Mutating an antibody Fv against a DUF1488 family protein

The target is a DUF1488 family protein from Lichenihabitantaceae, possibly a single domain of it.

Target sequence: MPLTHIDEPGEVDAFGVRFTMEERGHRVRCHVFRSAITATADRRAASDADLLEMFQACRGVLERHASSLYDAGHRNPWIEAIVIRT

Starting Fv, with each chain numbered sequentially: VH: QVQLVQSGAEVKKPGASVKVSCKASGYTFTDYMMNWVRQATGQGLEWMGGMFIKYGDTGYAQKFQGRVTMTTNTAISTAYMELSSLRSEDTAVYYCVRSRFKRYGGSYSERLDPWGQGTLVTVSS VL: QSVLTQPPSASGTPGQRVTISCSGSSSNIGDYGVSWYQQLPGTAPKLLIYSNNQRPSGVPDRFSGSKSGTSASLAIGGLQSEDEADYYCAALDDSGSWYAVFGGGTRLTVL

A model of the two together, with the target as the first chain:
Amino acid sequence: MPLTHIDEPGEVDAFGVRFTMEERGHRVRCHVFRSAITATADRRAASDADLLEMFQACRGVLERHASSLYDAGHRNPWIEAIVIRT
Amino acid sequence: QVQLVQSGAEVKKPGASVKVSCKASGYTFTDYMMNWVRQATGQGLEWMGGMFIKYGDTGYAQKFQGRVTMTTNTAISTAYMELSSLRSEDTAVYYCVRSRFKRYGGSYSERLDPWGQGTLVTVSS
Amino acid sequence: QSVLTQPPSASGTPGQRVTISCSGSSSNIGDYGVSWYQQLPGTAPKLLIYSNNQRPSGVPDRFSGSKSGTSASLAIGGLQSEDEADYYCAALDDSGSWYAVFGGGTRLTVL
């Protein structure tokens, strides 16, 4: 089952941004590495606040990747830079 | 046969820095996360930070942000942790520990194995 | 204090079964797997249990783990004197800041 968007902000953590999606009301924690955000946005982040803005700007793309990983059996998707570049 | 071997004990004065090395063998170094955990004498375990080595994604616990730097030399399968502005409270055994990580977007794992033998760092005036 | 709560001590006699609890929250044990570590005096921690109830190779089956809701338990059956050690639980945590978290440790005494 594909994941669907929840209108909740992402949160910066030690490695990038964590965010929540859902499957039929079931909450699924997702993660994106800092390097994957910068690869998607094609620039470096100046701060944690900027990283979060970059995530929000690219969120649609990143959420489609999270949904694809979930469909492939990853219970808590982690988006790496290599996924973005393919 | 999977093994982490750390550099030897260090004695430092307050305000100095220390750099601990951790050499990995018996597995593909870049396929895993390397973590650093410390333990003051008679105290519990404290996660300091870690690195997903393949793309260099590094994260630090907030308590250590600004004082700790974690790096690697992948050619020799070695991780490093440097802690600056040392205080007496930093006296502890410092461990490197591998965590399992499912490649290609896998879940972060709570499985910490193996541990290095530990490096005692003593900070005294 | 520690994000995961363990009793500071536990005890048993040889041959008995002892359990050690680990209490967390929905942001760690509720969503993520639990691991358990044995630390003998003067040594590095050793993995006993991962993914709630999985034993790595070389760990005797008298060590078992379980999880219910936001709590986990390590059980040690057929208690032996060499089981006298400190025991730690660990999990990922995703509240406020992402990091691995440990319990405060339980000192097991074999009487």
């Amino acid at each position: 089952m594909p994941l669907t968007h929840i209108d909740e902000p992402g949160e910066v953590d030690a490695f990038g941004v964590r965010f929540t999606m859902e499957e039929r009301g079931h909450r699924v924690r997702c993660h994106v590495f800092r390097s994957a955000i910068t690869a998607t946005a094609d620039r470096r982040a100046a701060s944690d606040a900027d990283l979060l803005e970059m995530f929000q700007a690219c969120r649609g793309v990143l959420e489609r990747h999270a949904s694809s990983l979930y469909d492939a059996g990853h219970r808590n998707p982690w988006i790496e830079a290599i996924v973005i570049r393919t | 046969q999977v093994q982490l071997v750390q550099s030897g004990a260090e004695v430092k004065k307050p305000g100095a820095s220390v750099k601990v090395s951790c050499k990995a063998s018996g597995y593909t170094f870049t396929d895993y996360m390397m973590n650093w955990v410390r333990q003051a004498t008679g105290q519990g375990l404290e996660w300091m930070g870690g690195m997903f080595i393949k793309y260099g994604d590094t994260g630090y616990a907030q308590k250590f942000q600004g004082r700790v730097t974690m790096t690697t030399n992948t050619a020799i399968s070695t991780a490093y942790m440097e802690l600056s502005s040392l205080r007496s409270e930093d006296t502890a055994v410092y461990y490197c520990v591998r965590s399992r990580f499912k490649r290609y977007g896998g879940s972060y794992s709570e499985r910490l194995d193996p541990w290095g033998q530990g490096t005692l760092v003593t900070v005294s005036s | 204090q520690s994000v995961l709560t363990q009793p500071p001590s536990a005890s048993g006699t040889p041959g008995q079964r002892v359990t050690i609890s680990c209490s967390g929250s929905s942001s760690n044990i509720g969503d993520y797997g639990v691991s358990w570590y044995q630390q003998l005096p003067g040594t590095a921690p050793k993995l006993l249990i991962y993914s709630n109830n999985q034993r790595p190779s070389g760990v005797p089956d008298r060590f078992s783990g379980s999880k219910s809701g936001t709590s986990a338990s390590l059980a040690i059956g057929g208690l032996q004197s060499e089981d006298e050690a400190d025991y730690y639980c660990a999990a990922l945590d995703d509240s406020g800041s992402w990091y691995a978290v440990f319990g405060g440790g339980t000192r097991l005494t074999v009487l």

Every structure and outcome here is a computed prediction, not a laboratory measurement.

1. The first trial carries heavy-chain Met33 to Glu, which is predicted to outperform the starting design in binding. Met33, in CDR-H1, packs against the target's Phe15, whereas Glu has no stable contact. The benefit may lie in CDR-H3, where heavy-chain Arg103 gains a hydrogen bond to target His74 and heavy-chain Gly106 a backbone hydrogen bond to target Arg75. This variant becomes the incumbent, the best design so far.

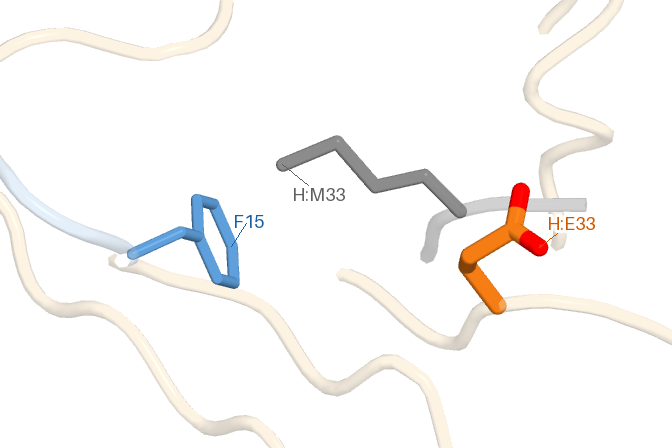
Heavy-chain Met33 to Glu beside target Phe15, with the old side chain gray, the new one orange and target residues blue. Here and below, any dashes link polar atoms that lie close in one sampled model; the text goes by what most predictions agree on, which may be fewer bonds.

2. It would seem that heavy-chain Asp57 to Ser leaves predicted affinity much lower. In CDR-H2, Asp57 packs against target Phe33 and Ser35 and hydrogen-bonds to both the side chain and backbone of Ser35. The shorter, neutral Ser instead contacts target Ala14 and Arg34, and the pose shifts. Asp57 probably helps hold this loop in register.

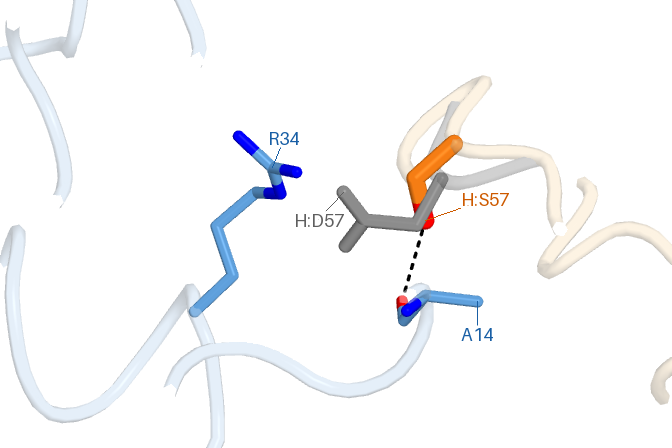
Heavy-chain Asp57 to Ser with target Ala14 and Arg34, the old binder laid onto the new pose.

3. Changing heavy-chain Gly59 to Val and light-chain Gly96 to Gln hurts predicted binding badly. Gly59, in CDR-H2, only grazes target Ala14 and Phe15, while Gly96, in CDR-L3, hydrogen-bonds through its backbone to target Arg18. The variant cannot be placed reliably on the target. Either new side chain might crowd the interface or strain its loop.

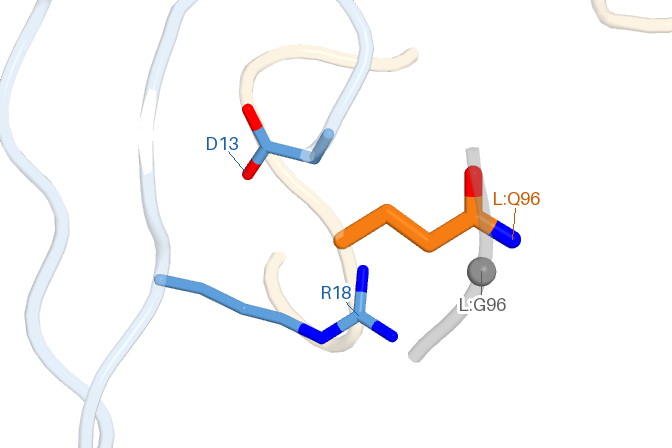
Light-chain Gly96 to Gln with target Asp13 and Arg18, the variant laid onto the earlier pose.

4. This variant carries heavy-chain Asp57 to Gln and Gly59 to Arg, and is expected to bind far less well than the incumbent. Its position on the target is uncertain, so new contacts cannot be read. Gln removes the charge from the residue that holds target Ser35, and Arg adds bulk beside target Ala14 and Phe15. Either could be responsible.

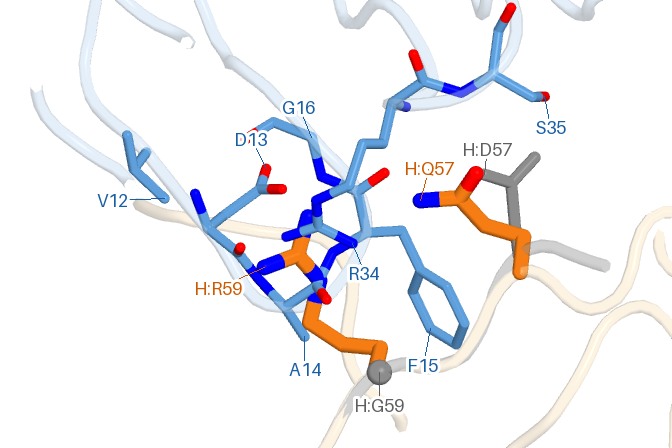
Heavy-chain Asp57 to Gln and Gly59 to Arg near target Ala14, Phe15 and Ser35, the variant laid onto the earlier pose.

5. Heavy-chain Tyr55 to Val appears to leave predicted affinity about where it was. The CDR-H2 tyrosine lies against target Ala81 and Ile82, while the smaller Val rests on target Ser35. The aromatic ring therefore seems dispensable, but with no gain the incumbent keeps Tyr.

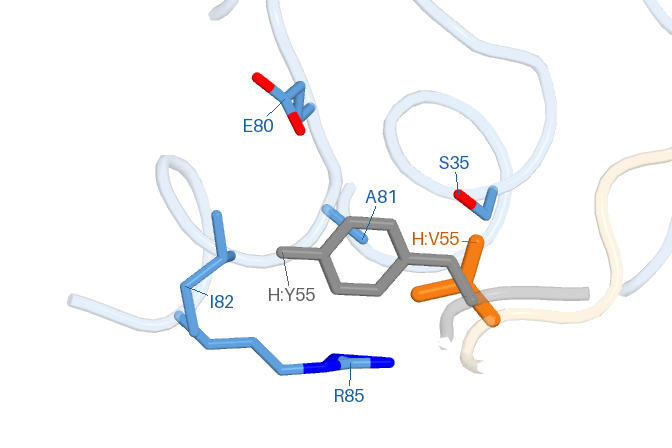
Heavy-chain Tyr55 to Val with target Ser35, Ala81 and Ile82.

6. Light-chain Asp31 to Tyr together with Tyr32 to Val greatly weakens modelled binding. In CDR-L1, Asp31 forms a salt bridge with target Arg29, and Tyr32 hydrogen-bonds to target Trp78; both lean on target Asn76. Afterwards Tyr31 merely packs against Arg29, and Val32 has no lasting contact. The lost polar interactions are a plausible cause, though the two mutations cannot be separated.

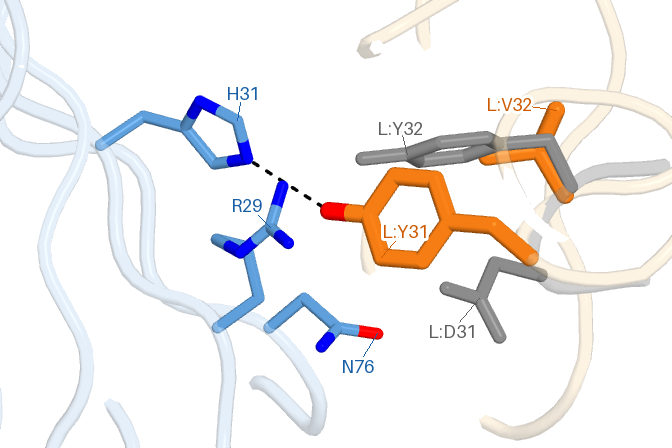
Light-chain Asp31 to Tyr and Tyr32 to Val with target Arg29, His31 and Asn76, the old binder laid onto the new pose.

7. With heavy-chain Phe52 to Trp and Phe101 to Leu, the binder falls far short of the incumbent in predicted binding. Phe52, in CDR-H2, touches target Phe15 and Phe33, and Phe101, in CDR-H3, touches target Phe33 and Trp78. The larger Trp keeps only Phe33 and the smaller Leu only Trp78. This aromatic cluster seems to depend on shape as well as hydrophobicity.

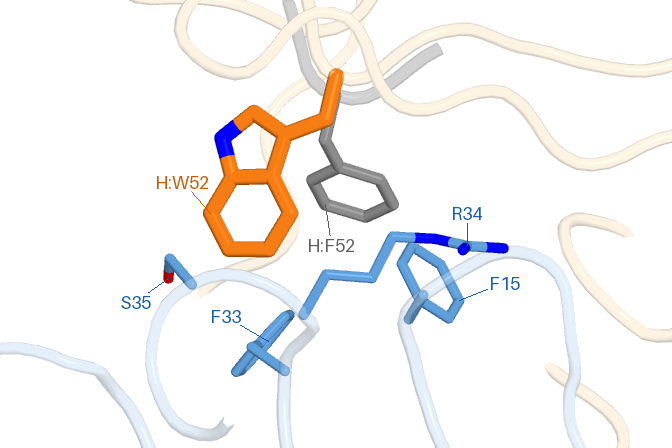
Heavy-chain Phe52 to Trp with target Phe15 and Phe33, the old binder laid onto the new pose.

8. Heavy-chain Asp57 to Glu with light-chain Leu92 to Ile seems to leave computed affinity much lower. Glu retains the charge and both hydrogen bonds to target Ser35, but no longer packs against it, and heavy-chain Tyr55 leaves target Ala81 and Ile82. Neither Leu nor Ile holds a contact from CDR-L3. The extra methylene of Glu may displace CDR-H2, although an indirect effect of Ile remains possible.

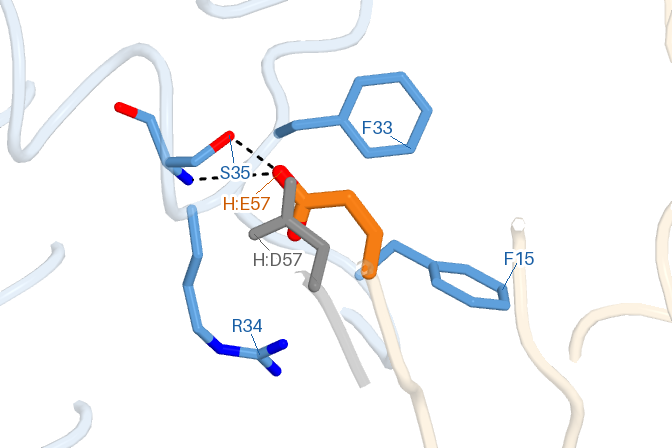
Heavy-chain Asp57 to Glu with target Phe33, Arg34 and Ser35.

9. Changing heavy-chain Gly106 to Asp and light-chain Gln54 to Lys helps predicted binding. Asp106, in CDR-H3, keeps the glycine's backbone hydrogen bond to target Arg75 and adds packing and a salt bridge to that positively charged residue. The CDR-L2 position has no persistent contact either way, so the charge pair is the likelier cause, though it is not tested alone. Both mutations enter the incumbent.

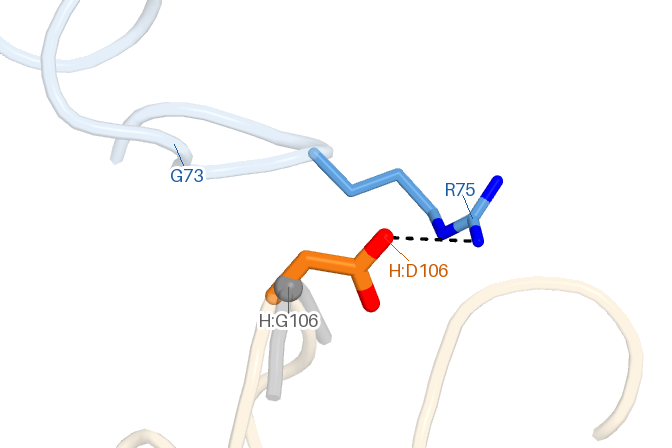
Heavy-chain Gly106 to Asp with target Gly73 and Arg75.

10. A binder bearing heavy-chain Phe52 to Leu and light-chain Ser95 to Ile is predicted to underperform the incumbent. Leu still reaches target Phe15 and Phe33. In CDR-L3, where Ser95 just brushes target Arg18, Ile gains a backbone hydrogen bond to it and packs against target Arg29, but light-chain Gly96 loses its own bond to Arg18. The contacts do not clearly explain the decline, though Leu may fit the target's rings less well than Phe.

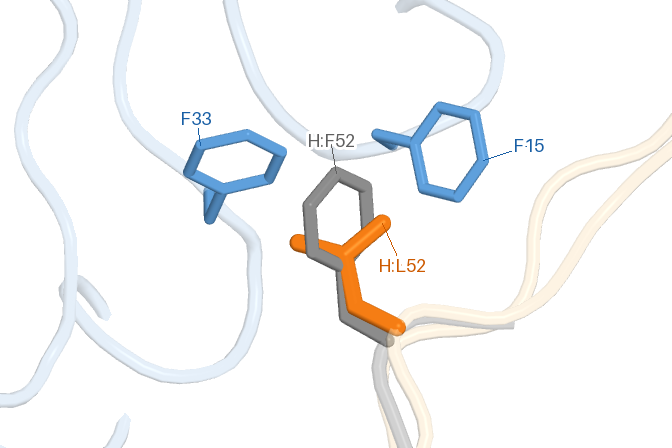
Heavy-chain Phe52 to Leu with target Phe15 and Phe33.

11. It would seem that heavy-chain Arg103 to His lowers predicted affinity. Arg103, in CDR-H3, both packs against and hydrogen-bonds to target His74. The replacement keeps only the packing, which suggests that arginine's long, flexible side chain is better able to reach its bonding partner.

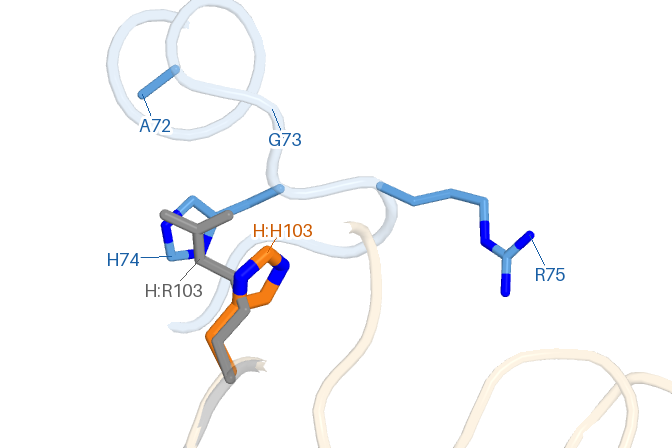
Heavy-chain Arg103 to His with target His74 and Arg75.

12. The combination of light-chain Asp31 to Asn and Tyr99 to Gly sharply reduces expected binding. Asp31 pairs with target Arg29, and Tyr99, in CDR-L3, lies against target Phe15 and Trp78. No dependable binding geometry emerges for the variant. Asn cannot form a salt bridge and Gly has no ring to pack, so either loss could matter.

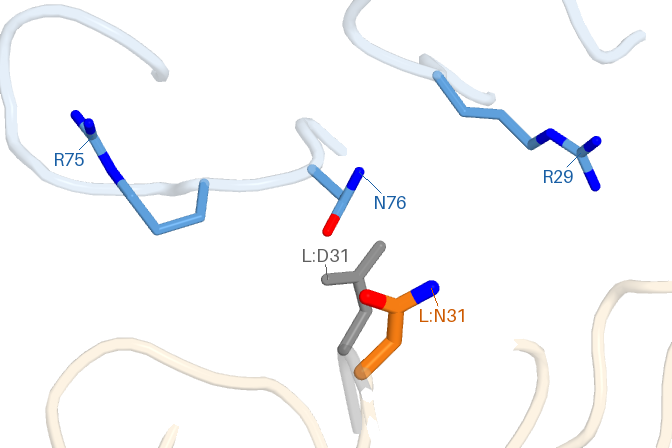
Light-chain Asp31 to Asn with target Arg29, Arg75 and Asn76.

13. This trial carries heavy-chain Tyr55 to Leu and Asp57 to Gly, and predicted binding is far below the incumbent's. Both new residues only skim the target. The hydrogen bonds to target Ser35 disappear, as does the backbone bond from heavy-chain Thr58 to target Arg34. Since Val is tolerated at heavy-chain position 55, the missing Asp is the stronger suspect.

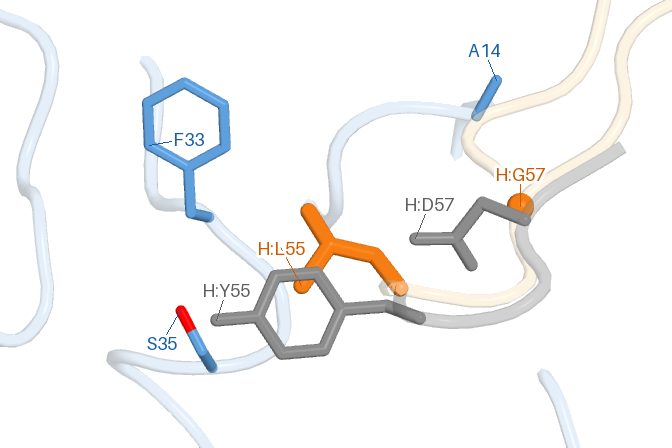
Heavy-chain Tyr55 to Leu and Asp57 to Gly with target Ala14, Phe33 and Ser35, the old binder laid onto the new pose.

14. Heavy-chain Tyr108 to Leu with light-chain Ser27 to Gly appears to leave modelled affinity much lower. Tyr108, in CDR-H3, hydrogen-bonds to target His74 and packs against it and Trp78. Leu, which has no hydroxyl, rests on target Asn76 and Trp78, and heavy-chain Arg103 also leaves His74. Ser27, in CDR-L1, gives up only a glancing contact with target Arg29, so the disruption around His74 is the more probable cause.

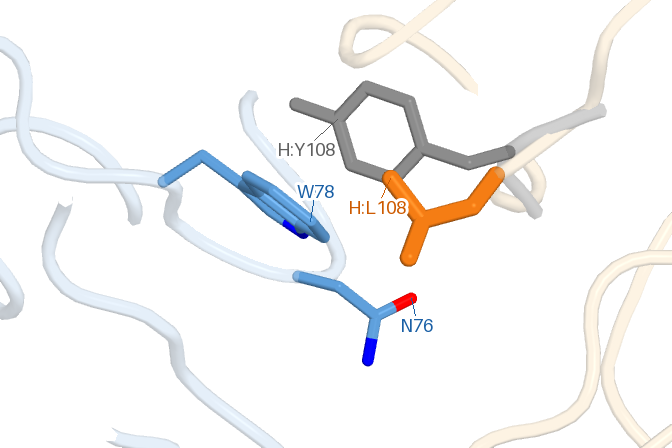
Heavy-chain Tyr108 to Leu with target Asn76 and Trp78, the old binder laid onto the new pose.

15. Changing heavy-chain Ser107 to Glu and Leu112 to Phe, both in CDR-H3, helps computed binding. Ser107 hydrogen-bonds to target Arg75, and Glu turns this into a salt bridge, while light-chain Gly30 gains a backbone hydrogen bond to the same arginine. Neither Leu nor Phe maintains a target contact. The added negative charge probably explains the gain, although Phe could influence the loop's shape. The incumbent takes both mutations.

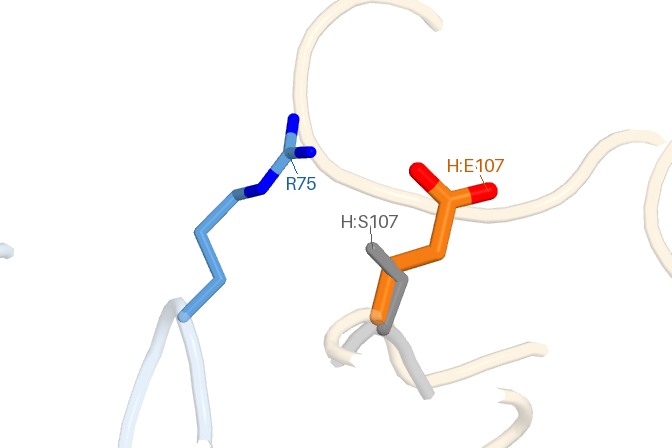
Heavy-chain Ser107 to Glu with target Arg75.

16. Here the binder carries heavy-chain Gly59 to Met, which is predicted to bind much less well than the incumbent. Met packs against target Ala14 and Phe15, which Gly hardly reaches. However, heavy-chain Trp47 loses both of those contacts, and heavy-chain Phe52 loses Phe15. A side chain here apparently takes space that its neighbours need, consistent with the variants containing Val and Arg.

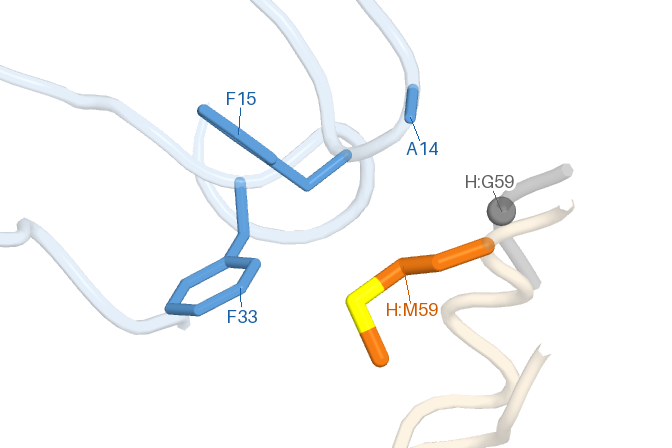
Heavy-chain Gly59 to Met with target Ala14, Phe15 and Phe33.

The best design overall is the variant from trial 15. It carries heavy-chain Met33 to Glu, Gly106 to Asp, Ser107 to Glu and Leu112 to Phe, plus light-chain Gln54 to Lys. Its interface is modelled with confidence, and it is predicted to bind far better than the starting design.

Final sequences: VH: QVQLVQSGAEVKKPGASVKVSCKASGYTFTDYEMNWVRQATGQGLEWMGGMFIKYGDTGYAQKFQGRVTMTTNTAISTAYMELSSLRSEDTAVYYCVRSRFKRYGDEYSERFDPWGQGTLVTVSS VL: QSVLTQPPSASGTPGQRVTISCSGSSSNIGDYGVSWYQQLPGTAPKLLIYSNNKRPSGVPDRFSGSKSGTSASLAIGGLQSEDEADYYCAALDDSGSWYAVFGGGTRLTVL

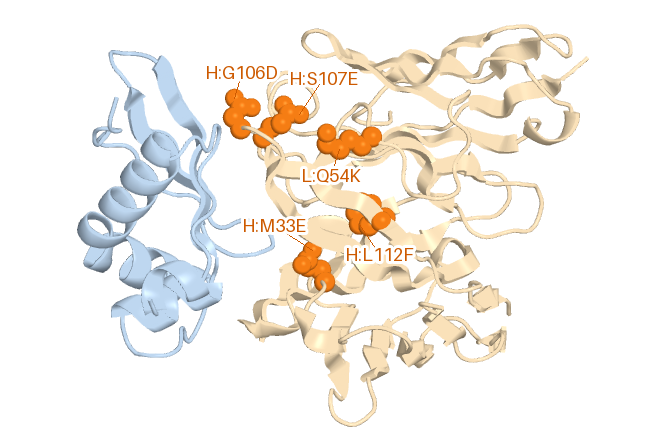
The final complex, with the target pale blue, the binder pale orange and side chains that differ from the start as orange spheres.

For this target, the predictions favor acidic side chains facing its exposed arginines. Heavy-chain Asp106 and Glu107 pair with target Arg75, light-chain Asp94 pairs with target Arg29, and light-chain Asp31 reaches both. They also favor hydrogen bonds to target His74 from heavy-chain Arg103 and Tyr108, and the short carboxylate of heavy-chain Asp57 at target Ser35.

Around target Phe15, Phe33 and Trp78, the predictions favor keeping the existing aromatics: heavy-chain Trp47, Phe52, Phe101 and Tyr108, and light-chain Tyr32 and Tyr99. That evidence comes mostly from paired mutations, so each ring's share is uncertain. Heavy-chain position 33 does better as Glu than as Met despite losing a contact, and heavy-chain position 55 tolerates Val. The changes to avoid are adding a side chain at heavy-chain Gly59, replacing heavy-chain Asp57, and removing the polar partners of target Arg29 and His74.